Designing a minibinder against hisactophilin-1

A surface crowded with histidines poses an awkward chemical problem. Each imidazole can donate or accept a hydrogen bond, stack like an aromatic ring, or take up a proton, so a partner has to match both its shape and its polarity. The target here, hisactophilin-1 from Dictyostelium discoideum, offered such a surface to a helical minibinder of 82 residues. All structures and outcomes were computed predictions, and none was tested by experiment.

Target sequence: GNRAFKSHHGHFLSAEGEAVKTHHGHHDHHTHFHVENHGGKVALKTHCGKYLSIGDHKQVYLSHHLHGDHSLFHLEHHGGKVSIKGHHHHYISADHHGHVSTKEHHDHDTTFEEIII

Starting binder: SALRARELQKVLDELEAFAKRQGVPLDPAKERRGFEEDMKHFPGASDAEYRKHLESFRKSVEYTVRQERRRQRRRRSGGPPQ

Structure prediction before any mutation:
Amino acid sequence: GNRAFKSHHGHFLSAEGEAVKTHHGHHDHHTHFHVENHGGKVALKTHCGKYLSIGDHKQVYLSHHLHGDHSLFHLEHHGGKVSIKGHHHHYISADHHGHVSTKEHHDHDTTFEEIII
Amino acid sequence: SALRARELQKVLDELEAFAKRQGVPLDPAKERRGFEEDMKHFPGASDAEYRKHLESFRKSVEYTVRQERRRQRRRRSGGPPQ
């Protein structure tokens, strides 16, 4: 099913063209991710069919294919919120400027409200 | 490099053959463009690393073909929507 992820800062994780960032305001199709099951992990697929991914230098990008572990995540649920944990224990992180990156430890910037679409 | 181009073409040919056996359309030019775009996020990959990326790509496309086959089979079986 489709999900949106609202950061601690009130902005939505968004996939626009080749960029991953957060977007303030009303969520739309750019903020919707289809959760695709892959053996206990999930792939997060955009409306254009690309996959949220973490590269070798911890950069967040959108892949045209499911790029193995780079595109696979555990959704860790904590108190009604969720963290998006990628390979090598990197969490998707969103700061108050809308920059999306990764961190190796859990904090407020790695915690999202999961909205069922 | 010529080696990488040959390896990618071999994978694309094999995927096209696989999709044909499954009765699923596959556009090899579109798949090539997507993989080439994805590789821009891995500058400086060694030939060994490139080969690993190619295998991930193969597995992803095979998965997509199998999912499309399953969707086609559900439609042909005539089951009502639930």
């Amino acid at each position: 099913g489709n999900r949106a992820f609202k950061s601690h800062h009130g902005h939505f994780l968004s996939a626009e063209g080749e960029a991953v960032k957060t977007h303030h305001g009303h969520h739309d199709h750019h903020t919707h991710f289809h959760v695709e099951n892959h053996g206990g992990k999930v792939a997060l697929k955009t409306h254009c069919g690309k996959y949220l991914s973490i590269g070798d230098h911890k950069q967040v990008y959108l892949s045209h294919h499911l790029h193995g572990d780079h595109s696979l995540f555990h959704l860790e649920h904590h108190g009604g919120k969720v963290s998006i944990k990628g390979h090598h224990h990197h969490y998707i992180s969103a700061d108050h400027h809308g920059h999306v990156s990764t961190k190796e430890h859990h904090d407020h910037d790695t915690t999202f409200e999961e909205i069922i679409i | 490099s010529a080696l990488r181009a040959r390896e990618l073409q071999k994978v694309l040919d094999e995927l096209e053959a696989f999709a044909k056996r499954q009765g699923v359309p596959l556009d090899p030019a579109k798949e090539r463009r997507g993989f080439e775009e994805d590789m821009k996020h891995f500058p400086g990959a060694s030939d060994a690393e490139y080969r690993k990326h190619l295998e991930s790509f193969r597995k992803s496309v095979e998965y997509t073909v199998r999912q499309e086959r399953r969707r086609q089979r559900r439609r042909r079986s005539g089951g009502p929507p639930q």

In the starting model, binder helices 2 and 3 and the loop between them lay against the target's H64 to H67 loop and nearby strands. Mutations were all in the binder, and each mutant was compared with the parent sequence, meaning the best design up to that point.

The first mutant combined F35Y, F42L, H53Q and S56L. Binder F42, in the loop, rested on target G55, D56, Y61, H67 and H70, binder H53 hydrogen-bonded to target H67, and the other two residues grazed the histidine loop. The mutant came out far behind in the prediction. It had no reliable docking geometry, so the damage could not be traced to any one mutation.

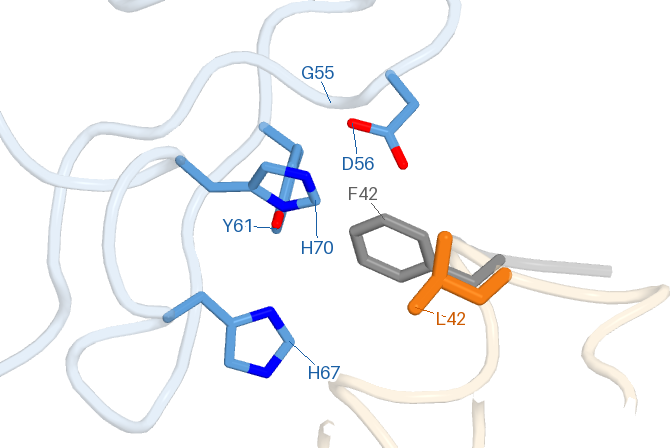
F42L is shown with target G55, D56, Y61, H67 and H70, the old side chain in gray, the new in orange and the target in blue. Here and below, any dashes link polar atoms that lie close in one sampled model; the text goes by what most predictions agree on, which may be fewer bonds.

Next came Q22E, E36Q, F42H and Q67E, of which only position 42 had held a steady contact, through the same aromatic packing. This set was predicted to be beneficial and became the parent sequence. Binder H42 kept most of the packing and added hydrogen bonds to target D56 and Y61. Binder F35 and D38 also engaged target H67, although D38 gave up bonds to target S63 and H65. An imidazole plausibly suited this partly polar patch better than a phenyl ring, but its effect was not isolated.

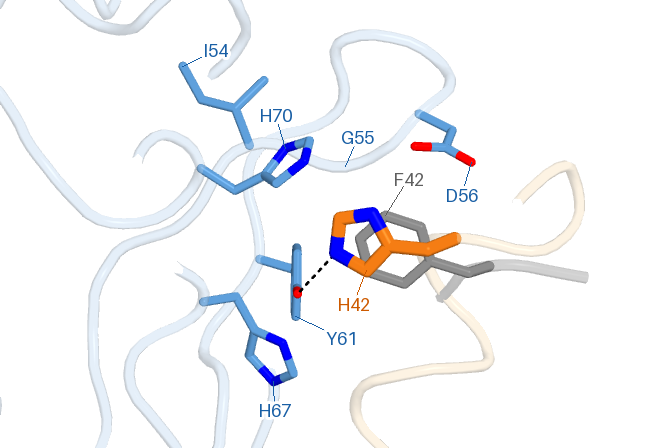
F42H is shown among target I54, G55, D56, Y61, H67 and H70.

H41W, H42Y and Y63R were then made together. Besides binder H42, they replaced binder H41, which hydrogen-bonded to target Q59 and lay against target Y61, and binder Y63, which leaned on target E36 from helix 3. The combination was predicted to destabilize the complex. The tryptophan kept a backbone bond to target D56 but merely packed against Q59, while the new tyrosine bonded to target Y61 and no longer to D56. These losses may have outweighed a new bond from the arginine to target H38.

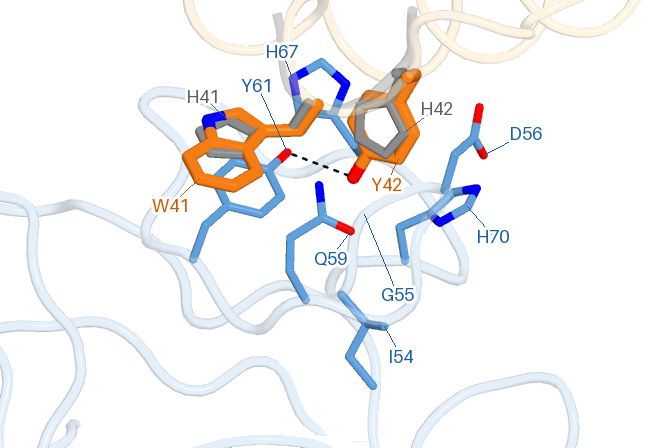
H42Y and H41W appear with target I54, G55, D56, Q59, Y61, H67 and H70.

Another mutant carried Q36L, at a position without steady contact, along with H42F and Y63R, again replacing the rings beside target D56 and E36. It fell behind in the prediction. The restored phenylalanine packed without hydrogen bonds, and binder F35 and D38 lost their hold on target H67. This supported a role for the polar ring at 42, with the caveat that two other residues had changed.

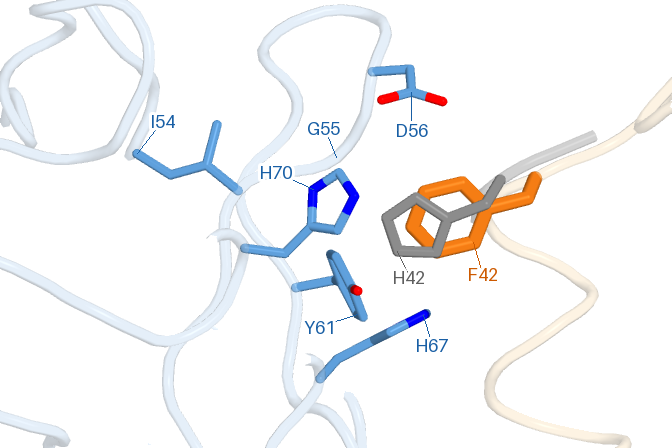
H42F is drawn with target I54, G55, D56, Y61, H67 and H70.

D38H, H42K and G44K followed. Binder D38, on helix 2, sat against target S63 and hydrogen-bonded to target H64, H67 and the backbone of H64 and H65, while binder H42 and the G44 backbone both bonded to target D56. The predicted effect was strongly deleterious, and the binder could not be placed with confidence. A carboxylate is well suited to accepting bonds from backbone amides and imidazoles, so its removal was one likely cause.

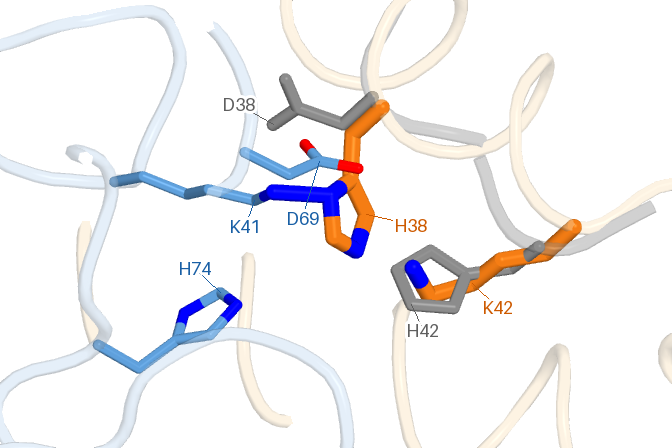
D38H and H42K are shown near target K41, D69 and H74, with the parent superimposed on the mutant's model.

E16K on helix 1 and E62V on helix 3 replaced two glutamates that had no lasting contact with the target. The pair came out ahead in the prediction and was carried forward. Neither new residue made a steady contact either, so the interface offered no explanation.

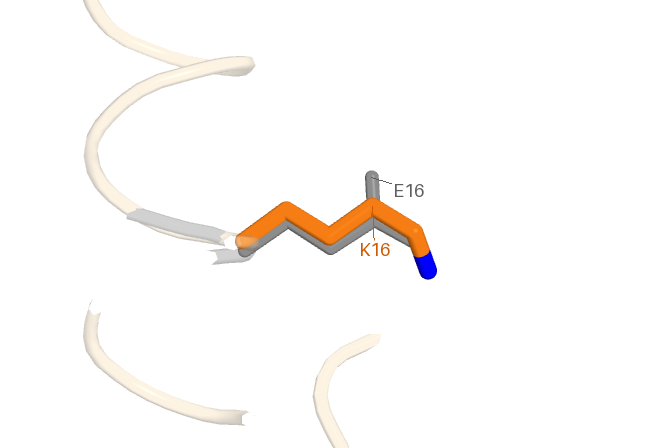
E16K is shown with no target residue near enough to draw.

G34F and P80R altered a helix 2 glycine that skimmed target H64 and H65, and a tail proline with no regular partner. Together they were predicted to be deleterious. The phenylalanine settled against target H64, binder E37 traded packing on that histidine for a hydrogen bond and approached the like-charged target E18, and binder D38 lost a bond to H64. The added ring may have disturbed its neighbors' polar contacts.

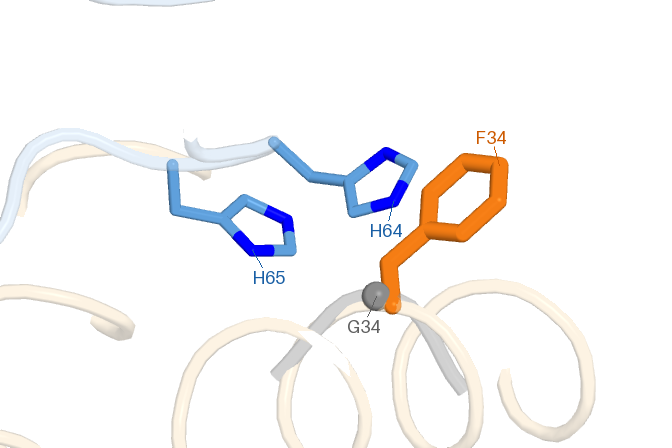
G34F appears beside target H64 and H65.

In the mutant with K20R, A48E, Y63R and P80R, the only steady contact at stake was that of binder Y63 with target E36. The prediction was essentially neutral, and the parent sequence stayed. The arginine at 63 only brushed target E36, H38 and L66. Binder S60 lost its packing, while the binder G34 backbone gained a bond to target H64. The tyrosine therefore seemed dispensable, which pointed toward the other mutations in the earlier Y63R mutants.

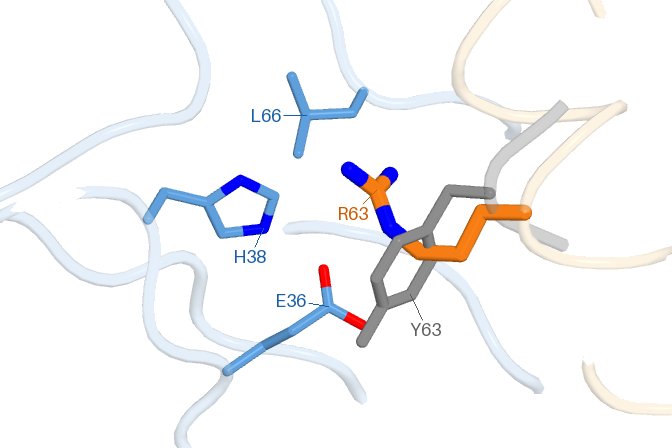
Y63R is shown with target E36, H38 and L66.

H42R, F57Y and Y63R changed the histidine bonded to target D56 and Y61, a helix 3 phenylalanine lying on target H65, and the tyrosine beside target E36. This mutant was predicted to destabilize the complex severely. Binder Y57 still lay on H65, but binder R42 left D56 and Y61 for a hydrogen bond to target H67 and a salt bridge with target D69, and helix 2 lost contacts with target H64 and H67. A long cation apparently could not stand in for the compact ring, even with a salt bridge.

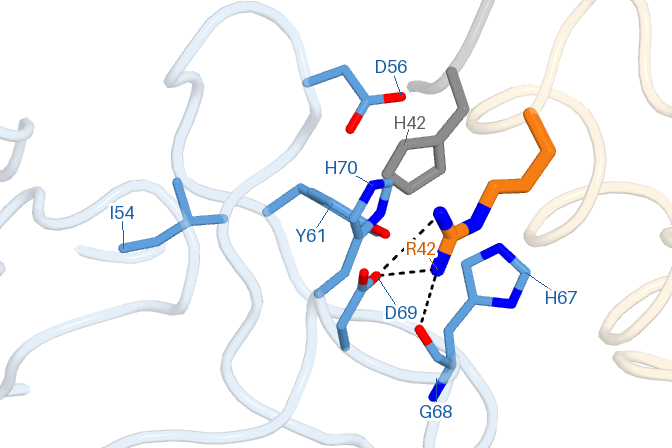
H42R is drawn among target I54, D56, Y61, H67, G68, D69 and H70.

F35R, H41F and S56F came next. Binder F35 and S56 both touched target H67, the serine also bonding to the target G68 backbone, and binder H41 supplied the bond to target Q59. The mutant finished far behind in the prediction, without a dependable binding mode. Phenylalanine could reproduce neither side-chain hydrogen bond, which may have contributed.

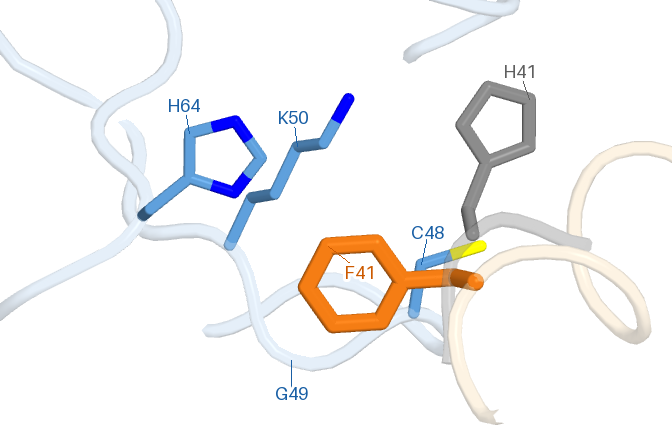
H41F is shown near target C48, G49, K50 and H64, with the parent overlaid on the mutant's model.

H41L, H53Y and S56N revisited two of those positions and added binder H53, which bonded to target H67 and packed against both it and target H70. These mutations were predicted to be highly deleterious. No trustworthy arrangement emerged, leaving it a conjecture that the polar contacts around target Q59 and H67 needed the original side-chain geometry.

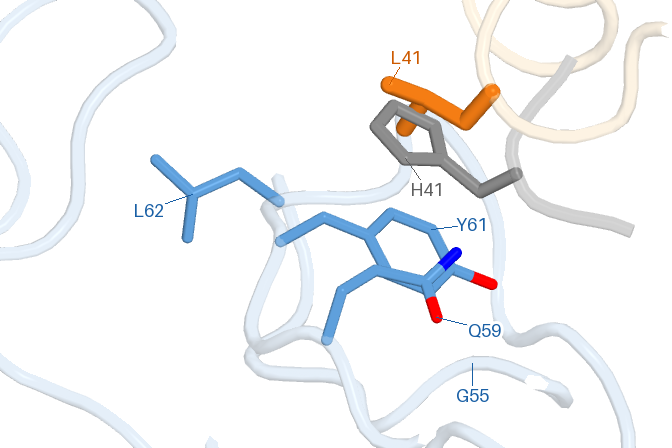
H41L appears with target G55, Q59, Y61 and L62.

Another set comprised E31L, F35S, F57S and Y63M. Binder E31 had hydrogen-bonded to target H65, and the three aromatic rings had rested on target H67, H65 and E36, respectively. The prediction put this mutant behind its parent. Binder L31 and S57 still reached H65 and M63 still reached E36, but binder S35 hardly met the target, and binder D38 lost bonds to target H64 and H67. The two phenylalanines may have helped to seat the histidine loop against that aspartate.

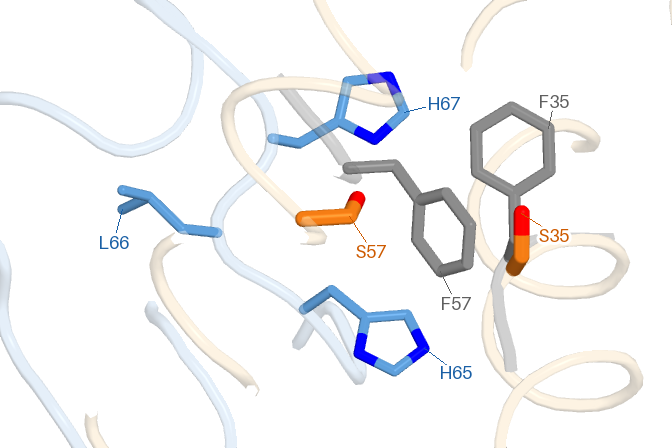
F57S and F35S are shown with target H65, L66 and H67.

D38Y and S60H replaced that same aspartate and a helix 3 serine that nestled against target H65 and L66, bonding to the L66 backbone. A large destabilization was predicted, and the binder's placement became uncertain. Both new rings were probably too bulky for positions so near the target's main chain.

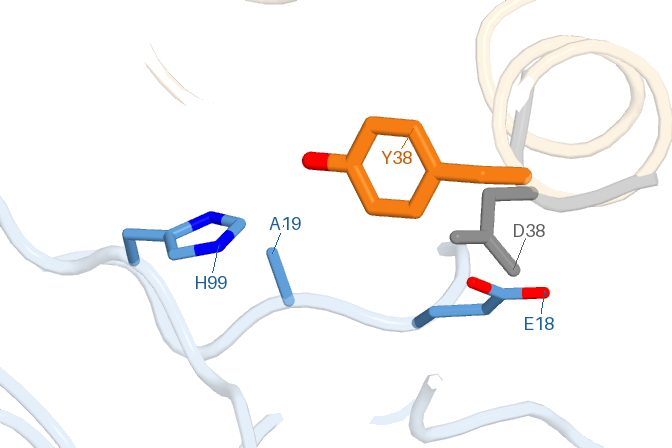
D38Y is drawn near target E18, A19 and H99, with the parent superimposed on the mutant's model.

E31H, G34L, F35L and H41W ran along helix 2, where the old residues faced target H64, H65 and H67 and, at position 41, target D56, Q59 and Y61. The mutant trailed far behind in the prediction and gave no convincing docked structure. Crowding at 34 and loss of the histidine at 41 were both plausible causes, given the earlier mutants, but could not be separated.

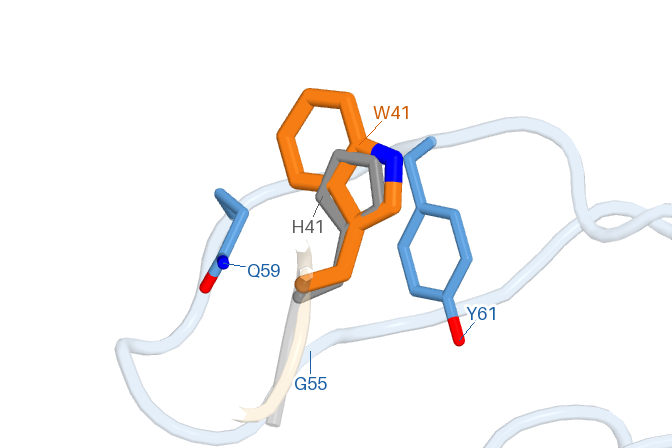
H41W is shown beside target G55, Q59 and Y61.

D38Y and H41Y put tyrosines in place of the residues that bonded to the target's histidine loop and to target Q59. The pair was predicted to be severely deleterious, with no well-defined complex. Every mutant lacking binder D38 had ended this way, although none changed it alone.

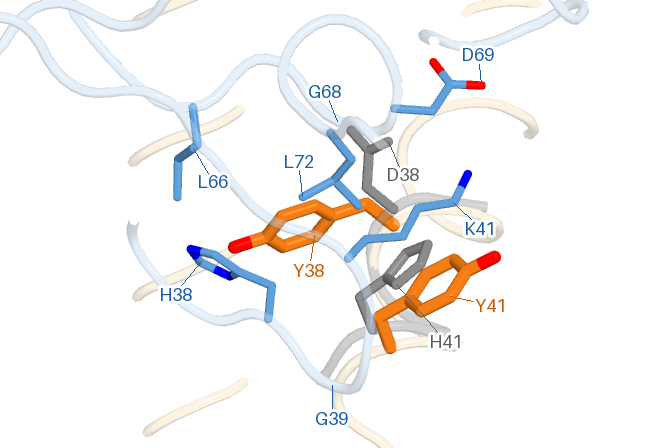
D38Y and H41Y appear near target H38, G39, K41, L66, G68, D69 and L72, with the parent overlaid on the mutant's model.

K20R, E49K and Y63R changed two residues without steady target contacts and the tyrosine on target E36. This mutant came out slightly ahead in the prediction and became the parent sequence. Binder R63 made only glancing contact with target E36 and H38, and binder E67 now lay near the like-charged E36, so the contacts did not account for the small gain.

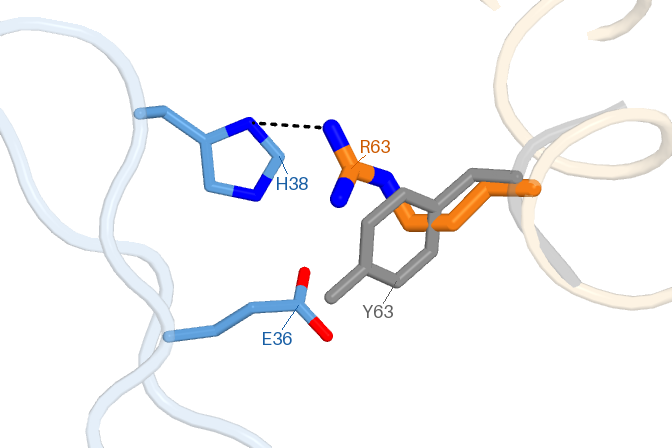
Y63R is shown with target E36 and H38.

That mutant was the best design overall, carrying E16K, K20R, Q22E, E36Q, F42H, E49K, E62V, Y63R and Q67E. It came out far ahead of the starting binder in the prediction, with a confidently modelled interface.

Final binder: SALRARELQKVLDELKAFARREGVPLDPAKERRGFQEDMKHHPGASDAKYRKHLESFRKSVVRTVREERRRQRRRRSGGPPQ

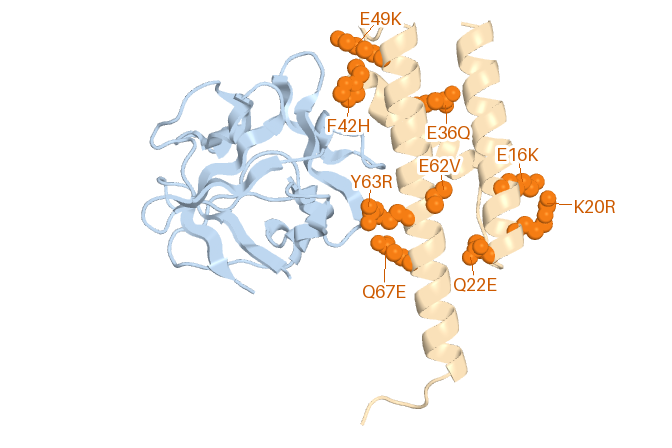
The whole final complex is shown with the target in pale blue, the binder in pale orange and the side chains that differ from the start as orange spheres.

Taken together, the predictions favored compact, hydrogen-bonding side chains at the center of the interface, though every mutant carried several changes and the assignments remained inferences. The core was an aspartate at binder 38 against the target's H64 to H67 loop, a histidine at 41 for target Q59 and Y61, and a histidine at 42 for target D56 and Y61. Around it, the favored designs kept binder H53 and F35 on target H67, binder E31 and F57 on target H65, and small serines at 56 and 60 for the loop's backbone. At the rim, binder E67 paired with target K45, and position 63 tolerated arginine. The predictions disfavored mutants that removed the aspartate, exchanged the central histidines for hydrophobic, larger aromatic or long cationic residues, trimmed both phenylalanines to serine, or added bulk at binder 34, 56 or 60.